Nanobody design against a bacterial clan AA aspartic protease

The nanobody covers a surface of this bacterial clan AA aspartic protease made of several strands, the loops around them and a short stretch of helix. Hydrophobic side chains lie there among polar and charged ones. All structures and binding effects described here come from computation, and none has been measured in a laboratory.

Target sequence: MGKVIERVKFTSLFDPNKSIEVEAVIDTGATMVVLPQNLVDELGLKKVREVKVRYANNATEVKSIYGVVTIEIKGRTGNFDVLAEAEGSQPLIGQVVLEVLDLVVDPKTRTLIPNPRSPDMPMIEIL

Starting nanobody: QVQLVESGGGLVQAGGSLRLSCAASGRTGSINVMGWFRQAPGKEREFVAAILLAYGSTYYADSVKGRFTISRDNAKNTVYLQMNSLKPEDTAVYYCAAAPIYYYDSSPGQNFDYWGQGTQVTVSS

Structure prediction before any mutation:
């Protein structure tokens, strides 16, 4: 099955004039949104903290977390932190975005779609 | 419908402290971030601080980092801005702001949809 790629608009929460629109890979094996450092800089995001990242091969390293971006994908919009990666790295949409925006990958079409259990209304109102 | 109600502004001498509060009411379940902006006379509104409600991550403008702290009361849909070591350049109207998650009726060219009325903070030298 090929990669799931979606067009994603990233906007700085703090400056609406700073916006980019790029293709990102939907990576359900990743937790966070990942952006290359050059896009983080273009958006003027603020560094918040560092985290230890664990890769599938059990290697770890320290990465920087920036925010906040407003992410618009498949007609849904929310605000998220991003993990900065090296310049030229692939933008990724991780599981946290899918869960917050209640989106799932449709394996038949290899596209991101609203949760089929509630396509008209998100089922995430818990508290 | 989300209403934001600010309190805690006032007059304080340089070096002093104030704590601003912002209580959210109405349809608050979709609110994803709350924050503070300020506007001095003749200047554009500028970002001060924000808290991302799902994660608790906090963000600050460089001009206030180390002096201001944003926090929240998880039970009350309320955020606070603790302002310490106040300077005359902190004088402004402070606005609480909130942004929701949009699920199926995307319209956002805008970063914050809900705003309070503002509370004046005046720091005298």
């Amino acid at each position: 099955m090929g990669k799931v790629i979606e067009r994603v608009k990233f906007t700085s929460l703090f400056d609406p004039n700073k916006s980019i629109e790029v293709e990102a890979v939907i990576d359900t094996g990743a937790t966070m949104v990942v952006l290359p450092q050059n896009l983080v800089d273009e958006l003027g995001l603020k560094k918040v903290r560092e985290v230890k990242v664990r890769y599938a091969n059990n290697a770890t390293e320290v990465k920087s977390i920036y925010g906040v971006v407003t992410i618009e994908i498949k007609g849904r919009t929310g605000n998220f932190d991003v993990l900065a990666e090296a310049e030229g790295s692939q933008p990724l949409i991780g599981q946290v975005v899918l869960e917050v925006l209640d989106l799932v990958v449709d394996p038949k079409t290899r596209t991101l779609i609203p949760n089929p259990r509630s396509p008209d209304m998100p089922m995430i109102e818990i508290l | 419908q989300v209403q934001l109600v600010e309190s805690g502004g006032g007059l304080v001498q340089a070096g002093g402290s104030l704590r601003l509060s912002c209580a959210a009411s109405g349809r608050t379940g979709s609110i994803n971030v709350m924050g503070w902006f300020r506007q001095a006379p003749g200047k554009e509104r500028e970002f001060v601080a924000a808290i991302l409600l799902a994660y608790g991550s906090t963000y600050y403008a460089d001009s206030v980092k180390g002096r201001f702290t944003i926090s929240r009361d998880n039970a009350k849909n309320t955020v606070y801005l603790q302002m310490n070591s106040l300077k005359p350049e902190d004088t402004a109207v402070y606005y609480c702001a909130a942004a929701p998650i949009y699920y199926y009726d995307s319209s956002p060219g805008q970063n914050f949809d809900y705003w309070g009325q503002g509370t004046q903070v005046t720091v005298s030298s």

Residues are numbered sequentially along each chain, with no antibody numbering scheme. Each candidate carries mutations in the nanobody and is compared with the incumbent, the best design so far.

Problem. What does Tyr104Trp, in CDR3, do to the starting design?

Solution. The candidate ranks worse. Tyr104 only grazes the target's Gly75 and Met121, and the tryptophan variant has no reliable pose. The larger ring, which lacks a hydroxyl, may fit poorly, but such faint contacts cannot establish a cause.

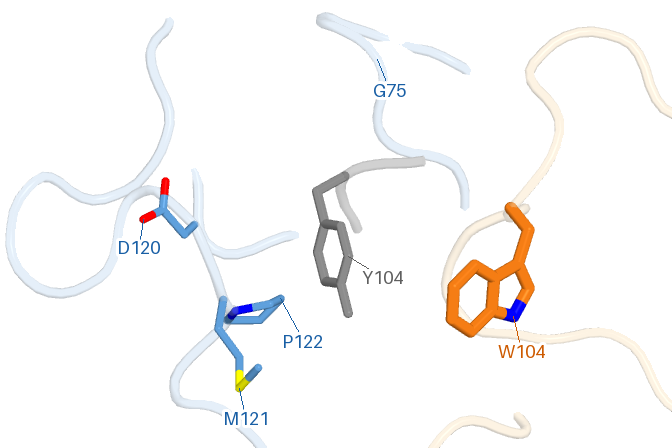
Tyr104Trp overlaid on the incumbent's pose near target Gly75, Asp120, Met121 and Pro122, with the old side chain gray, the new one orange and target residues blue. Each close-up shows one of several predicted models, with close polar atoms joined by dashes; the discussion ignores those that don't recur across predictions.

Problem. How does the CDR3 combination Tyr103Phe/Asn111Phe/Phe112Tyr fare?

Solution. Predicted affinity decreases. In the incumbent, Tyr103 brushes the target's Gly75, Arg76 and Pro122. Asn111 hydrogen-bonds to the backbone of target Leu13 and rests against Leu13 and Pro16, while Phe112 also meets Leu13. Phenylalanine at 111 cannot make that side-chain bond, but the candidate's placement is uncertain and no single mutation can be blamed.

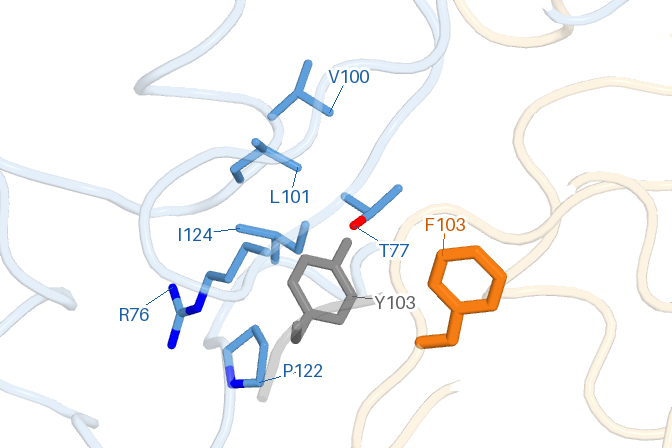
Tyr103Phe overlaid on the incumbent's pose near target Arg76, Thr77, Val100, Leu101 and Pro122.

Problem. What happens with Tyr103Asn alone?

Solution. It underperforms in silico. A short amide replaces the ring that skimmed target Gly75, Arg76 and Pro122, and no dependable pose emerges. Reach may matter here, although the contacts do not show it.

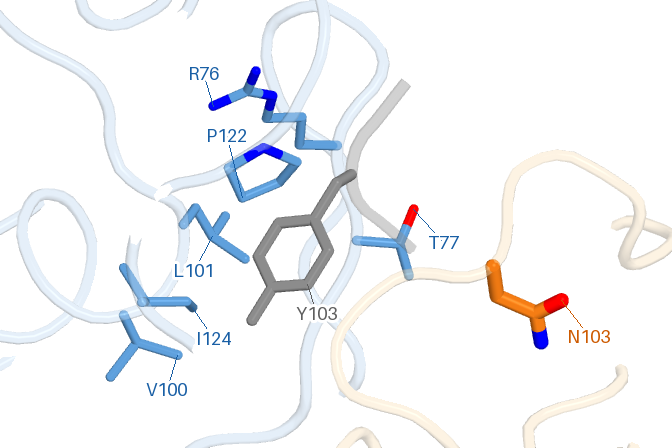
Tyr103Asn overlaid on the incumbent's pose near target Arg76, Thr77, Val100, Leu101 and Pro122.

Problem. How does the neighbouring mutation Tyr102Thr compare?

Solution. It ranks about the same, and the starting design stays. Tyr102 lies against target Thr77, and their backbones share a hydrogen bond. Such a bond needs no particular side chain, which could explain the tolerance, but the variant's pose is too uncertain to confirm that it survives.

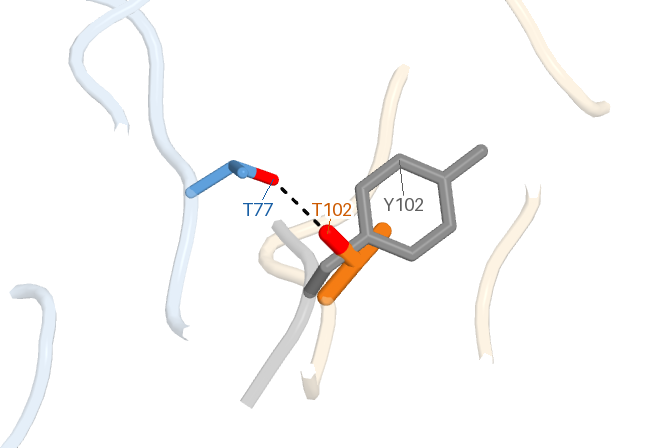
Tyr102Thr beside target Thr77.

Problem. What is the effect of Ala54Ile in CDR2?

Solution. Predicted affinity increases, and this candidate becomes the incumbent. Ala54 has no lasting contact with the target, whereas isoleucine reaches Phe80 on a strand and Val100 on the helix. The nanobody's Leu52 also gains contact with target Asp81. The larger branched side chain probably covers hydrophobic surface that alanine leaves unused.

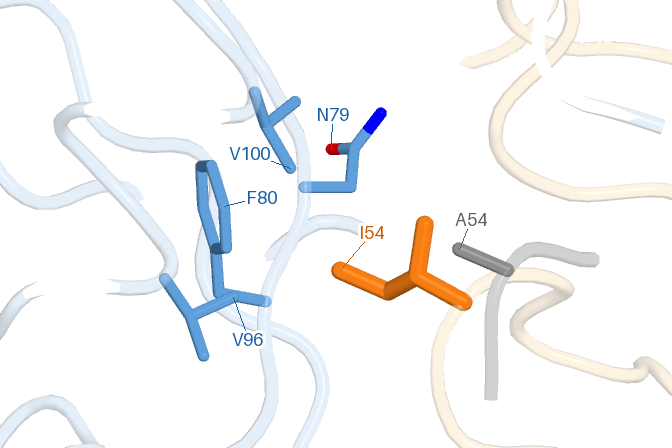
Ala54Ile among target Asn79, Phe80, Val96 and Val100.

Problem. With Ile54 in place, what follows from Asn32Ser in CDR1?

Solution. The mutation is predicted to weaken binding. Asn32 nestles against target Asn79 and hydrogen-bonds to both its side chain and its backbone. The shorter serine keeps only the side-chain bond.

CDR3 shifts too. Ile101 leaves target Val100, and Tyr102 loses its backbone bond and packing with Thr77 while meeting Pro122. Tyr103 gains contact with Thr77 and a bond to Asn79, apparently without making up the loss.

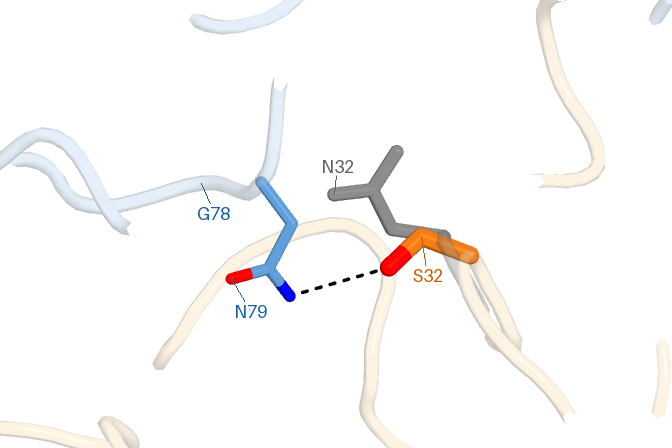
Asn32Ser beside target Gly78 and Asn79.

Problem. How does Tyr104Phe perform?

Solution. It ranks far worse. In the current incumbent, Tyr104 lies along the target loop of Pro119, Asp120 and Met121 and hydrogen-bonds to its backbone. Phenylalanine removes only the hydroxyl, yet the variant cannot be placed with confidence. Together with the tryptophan result, this suggests that an aromatic ring alone is insufficient.

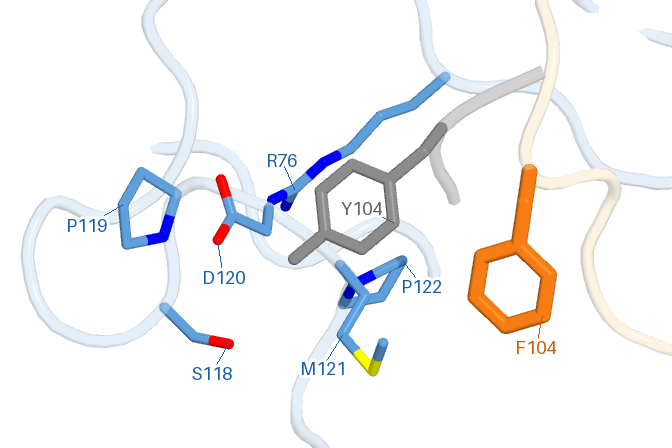
Tyr104Phe near target Arg76 and the loop from Ser118 to Pro122.

Problem. What does Tyr55Asp do in CDR2?

Solution. Predicted affinity decreases sharply. Tyr55 rests on target Phe80, Asp81 and Val96, and the aspartate variant has no trustworthy pose. The likely cost is the loss of a broad ring over hydrophobic surface, compounded by a negative charge near Asp81.

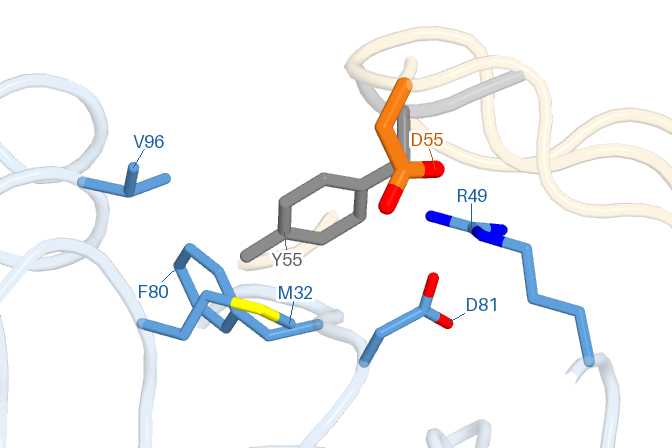
Tyr55Asp overlaid on the incumbent's pose near target Met32, Arg49, Phe80, Asp81 and Val96.

Problem. How does Leu52Tyr, also in CDR2, compare?

Solution. This candidate underperforms badly in silico. Leu52 fits against target Val68, Asn79, Phe80 and Asp81. With tyrosine the pose is unresolved, so the explanation is tentative: a long, rigid ring may crowd a site that accommodates leucine.

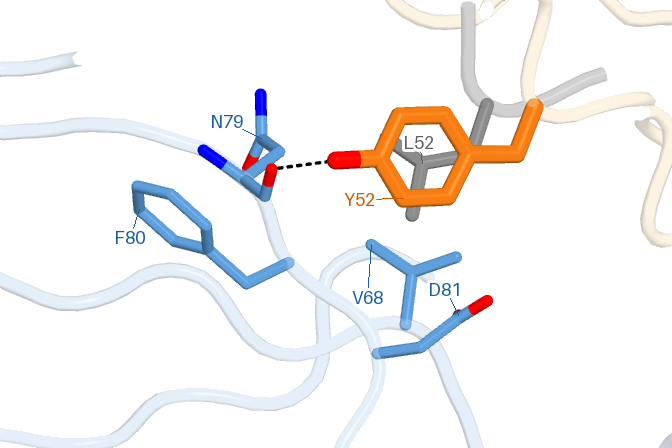
Leu52Tyr among target Val68, Asn79, Phe80 and Asp81.

Problem. What comes of Pro100Val in CDR3?

Solution. The candidate ranks far better and takes over as incumbent. Pro100 scarcely touches target Asn79, and valine is just as marginal against Thr77 and Asn79. Elsewhere, framework Phe47 gains contact with target Lys46. These contacts do not account for so large a gain. Removing proline's backbone constraint may let CDR3 settle more favorably.

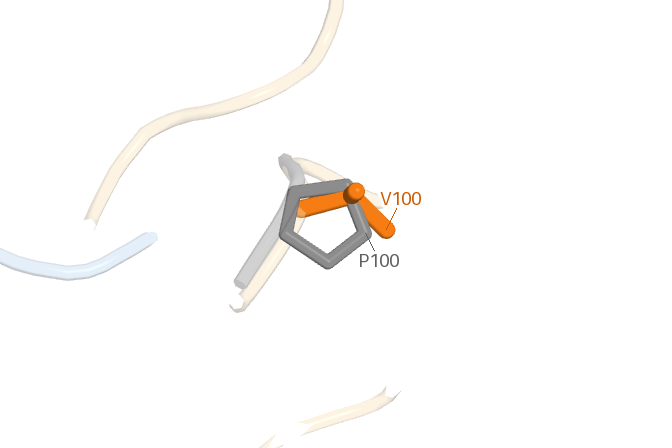
Pro100Val, with no target residue close enough to be drawn.

Problem. With Ile54 and Val100 carried forward, how does Tyr59Trp in CDR2 fare?

Solution. It is predicted to weaken binding. Tyr59 spreads over target Phe14, Lys46, Val48, Gly67 and Val68 and hydrogen-bonds to Asp81. Tryptophan keeps most of the packing but loses Gly67 and the bond. The nanobody's Phe47 also leaves Lys46, while its Phe112 gains Phe14. Tyrosine's narrower shape and terminal hydroxyl seem to suit this mixed surface better.

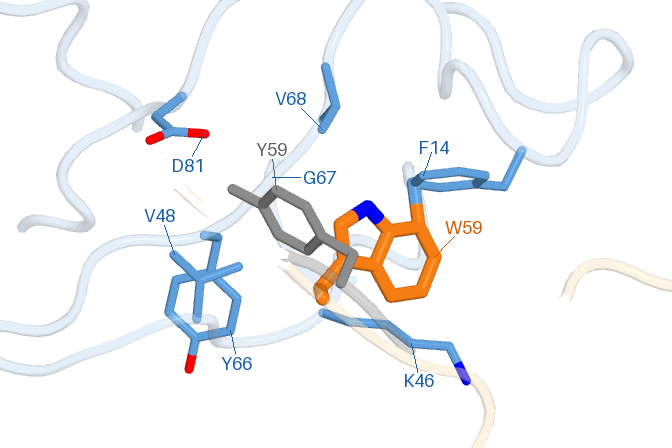
Tyr59Trp among target Phe14, Lys46, Val48, Tyr66, Gly67, Val68 and Asp81.

Problem. What is the result of Ile101Gln in CDR3?

Solution. Predicted affinity decreases by a wide margin. Ile101 sits against the target's Val100, whereas glutamine lies against Gly78. The nanobody's Tyr104 also loses its packing with target Asp120, though Ser57 gains Val48. A polar amide is probably a poor replacement for isoleucine beside the hydrophobic helix.

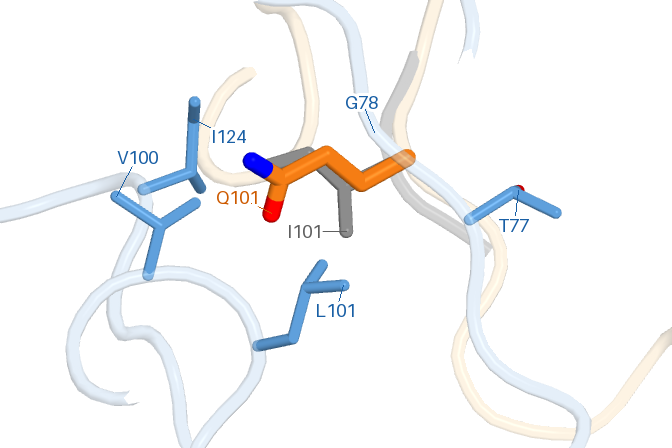
Ile101Gln near target Thr77, Gly78, Val100, Leu101 and Ile124.

Problem. How does Leu52Phe/Thr58Ile/Tyr104Asn, spanning CDR2 and CDR3, perform?

Solution. It ranks far worse. Phe52 keeps leucine's contacts with target Asn79, Phe80 and Asp81, but the nanobody's Ile54 and Tyr55 both lose Phe80. Ile58, like threonine, only brushes target Val48. Asn104 merely grazes Gly75 and Asp120, giving up tyrosine's bonds to the backbone of Asp120 and Met121 and its packing along that loop. Asn111 gains a bond to the backbone of target Ser12.

Crowding at 52 and lost reach at 104 would both fit earlier candidates, but their shares cannot be separated.

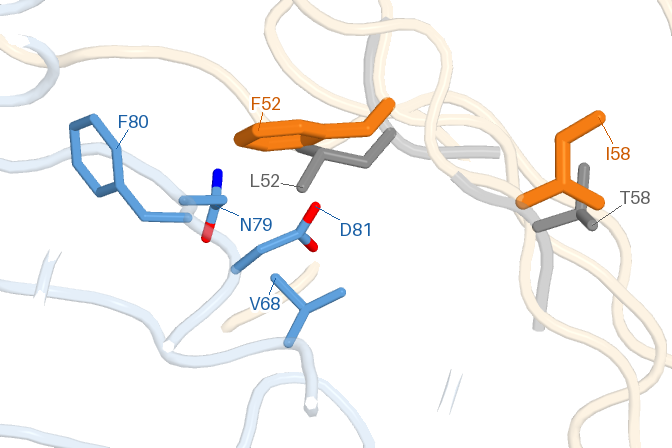
The Leu52Phe/Thr58Ile mutations, with target Val68, Asn79, Phe80 and Asp81.

Problem. What does Gln110Ser do in CDR3?

Solution. Predicted affinity is essentially unchanged, and the mutation is not kept. Neither glutamine nor serine holds a persistent target contact, so shortening this polar side chain appears to matter little.

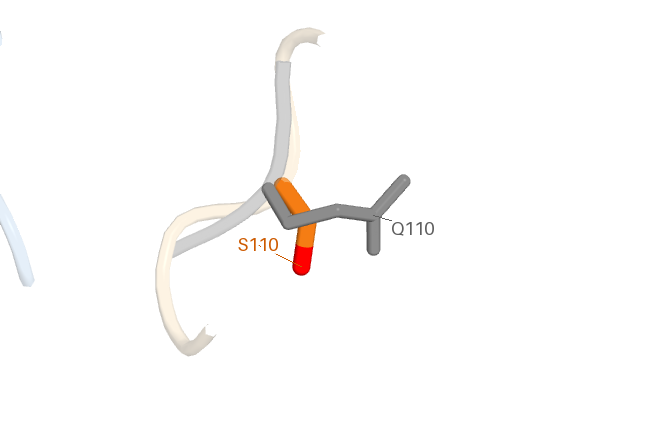
Gln110Ser, with no target residue near enough to be shown.

Problem. How does the CDR3 combination Tyr103Arg/Gln110Ser/Asn111Arg compare?

Solution. It outperforms the incumbent in silico and replaces it. By this stage Tyr103 bonds through its own backbone to target Arg76, bonds to the backbone of target Val100, and packs against Arg76, Leu101 and Pro122. Arginine, also long and able to donate hydrogen bonds, keeps both bonds and the Arg76 packing but releases Leu101 and Pro122.

Ser110 now meets target Thr11 and Thr70, hydrogen-bonding to the latter. Arg111 gives up asparagine's bond to the Leu13 backbone and its Pro16 contact, and just skims Leu13. The nanobody's Ser107 gains packing and a bond with target Thr77, and Phe112 gains Phe14. Since Gln110Ser alone was neutral, the benefit plausibly reflects a rearranged loop, and no one mutation can take the credit.

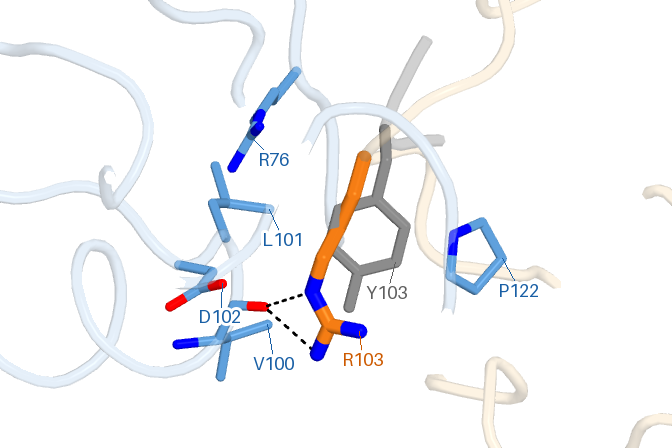
Tyr103Arg near target Arg76, Val100, Leu101, Asp102 and Pro122.

Problem. On this new incumbent, what is the effect of Thr58Gln in CDR2?

Solution. The candidate ranks about level and is not adopted. Threonine and glutamine both make only glancing contact with target Val48, so the longer amide seems to find nothing useful.

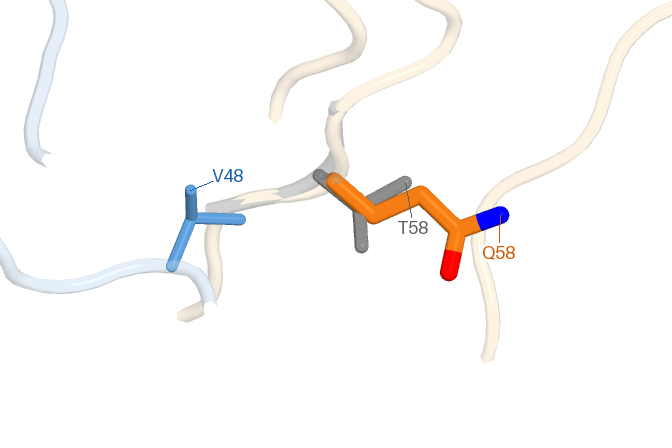
Thr58Gln beside target Val48.

Problem. What about Thr58Lys?

Solution. Predicted binding stays much the same, and the incumbent remains. Lysine also just brushes target Val48, and the nanobody's Phe47 loses contact with Lys46 at no evident cost. Position 58 appears peripheral enough to accept a positive charge.

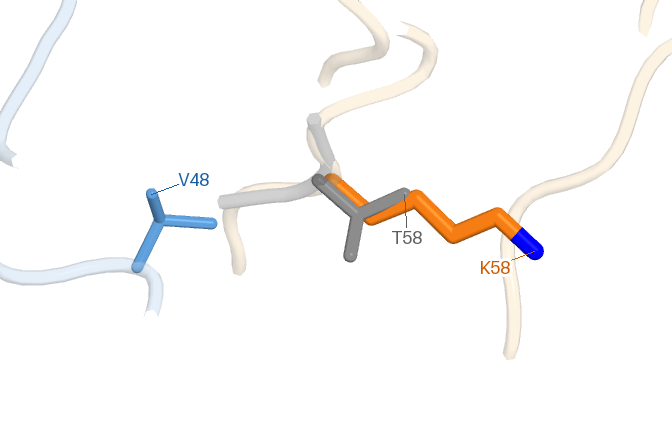
Thr58Lys beside target Val48.

The best design overall carries Ala54Ile/Pro100Val/Tyr103Arg/Gln110Ser/Asn111Arg. It ranks far better than the starting nanobody, and its interface is predicted with confidence.

Final nanobody: QVQLVESGGGLVQAGGSLRLSCAASGRTGSINVMGWFRQAPGKEREFVAAILLIYGSTYYADSVKGRFTISRDNAKNTVYLQMNSLKPEDTAVYYCAAAVIYRYDSSPGSRFDYWGQGTQVTVSS

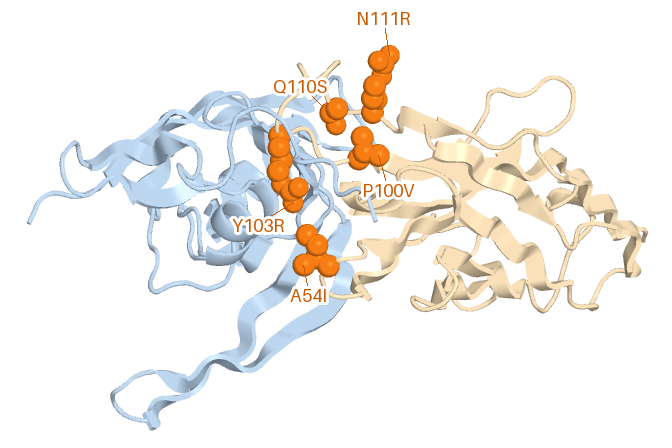
The whole final complex, with the target pale blue, the nanobody pale orange and the side chains that differ from the start as orange spheres.

The predictions favor a binder that covers the target's hydrophobic patch of Phe80, Val96 and Val100, with leucine at nanobody position 52, isoleucine at 54 and 101, and tyrosine at 55. Around that patch they favor Asn32 bonding to target Asn79, Tyr59 lying across target Phe14, Val48 and Val68, and Tyr104 beside the target's Asp120 loop. The hydrogen bonds of these last two tyrosines are absent from the final model, so their importance remains uncertain.

Within CDR3, the predictions prefer valine to proline at 100, and they favor Arg103, Ser110 and Arg111 as a set, with the loop bonded to target Arg76, Thr77 and Thr70. Position 58 tolerates different polar side chains. The changes to avoid are larger rings at 52 and 59, an acid at 55, a polar amide at 101, shortening to serine at 32 or asparagine at 103, and the replacements tried for Tyr104.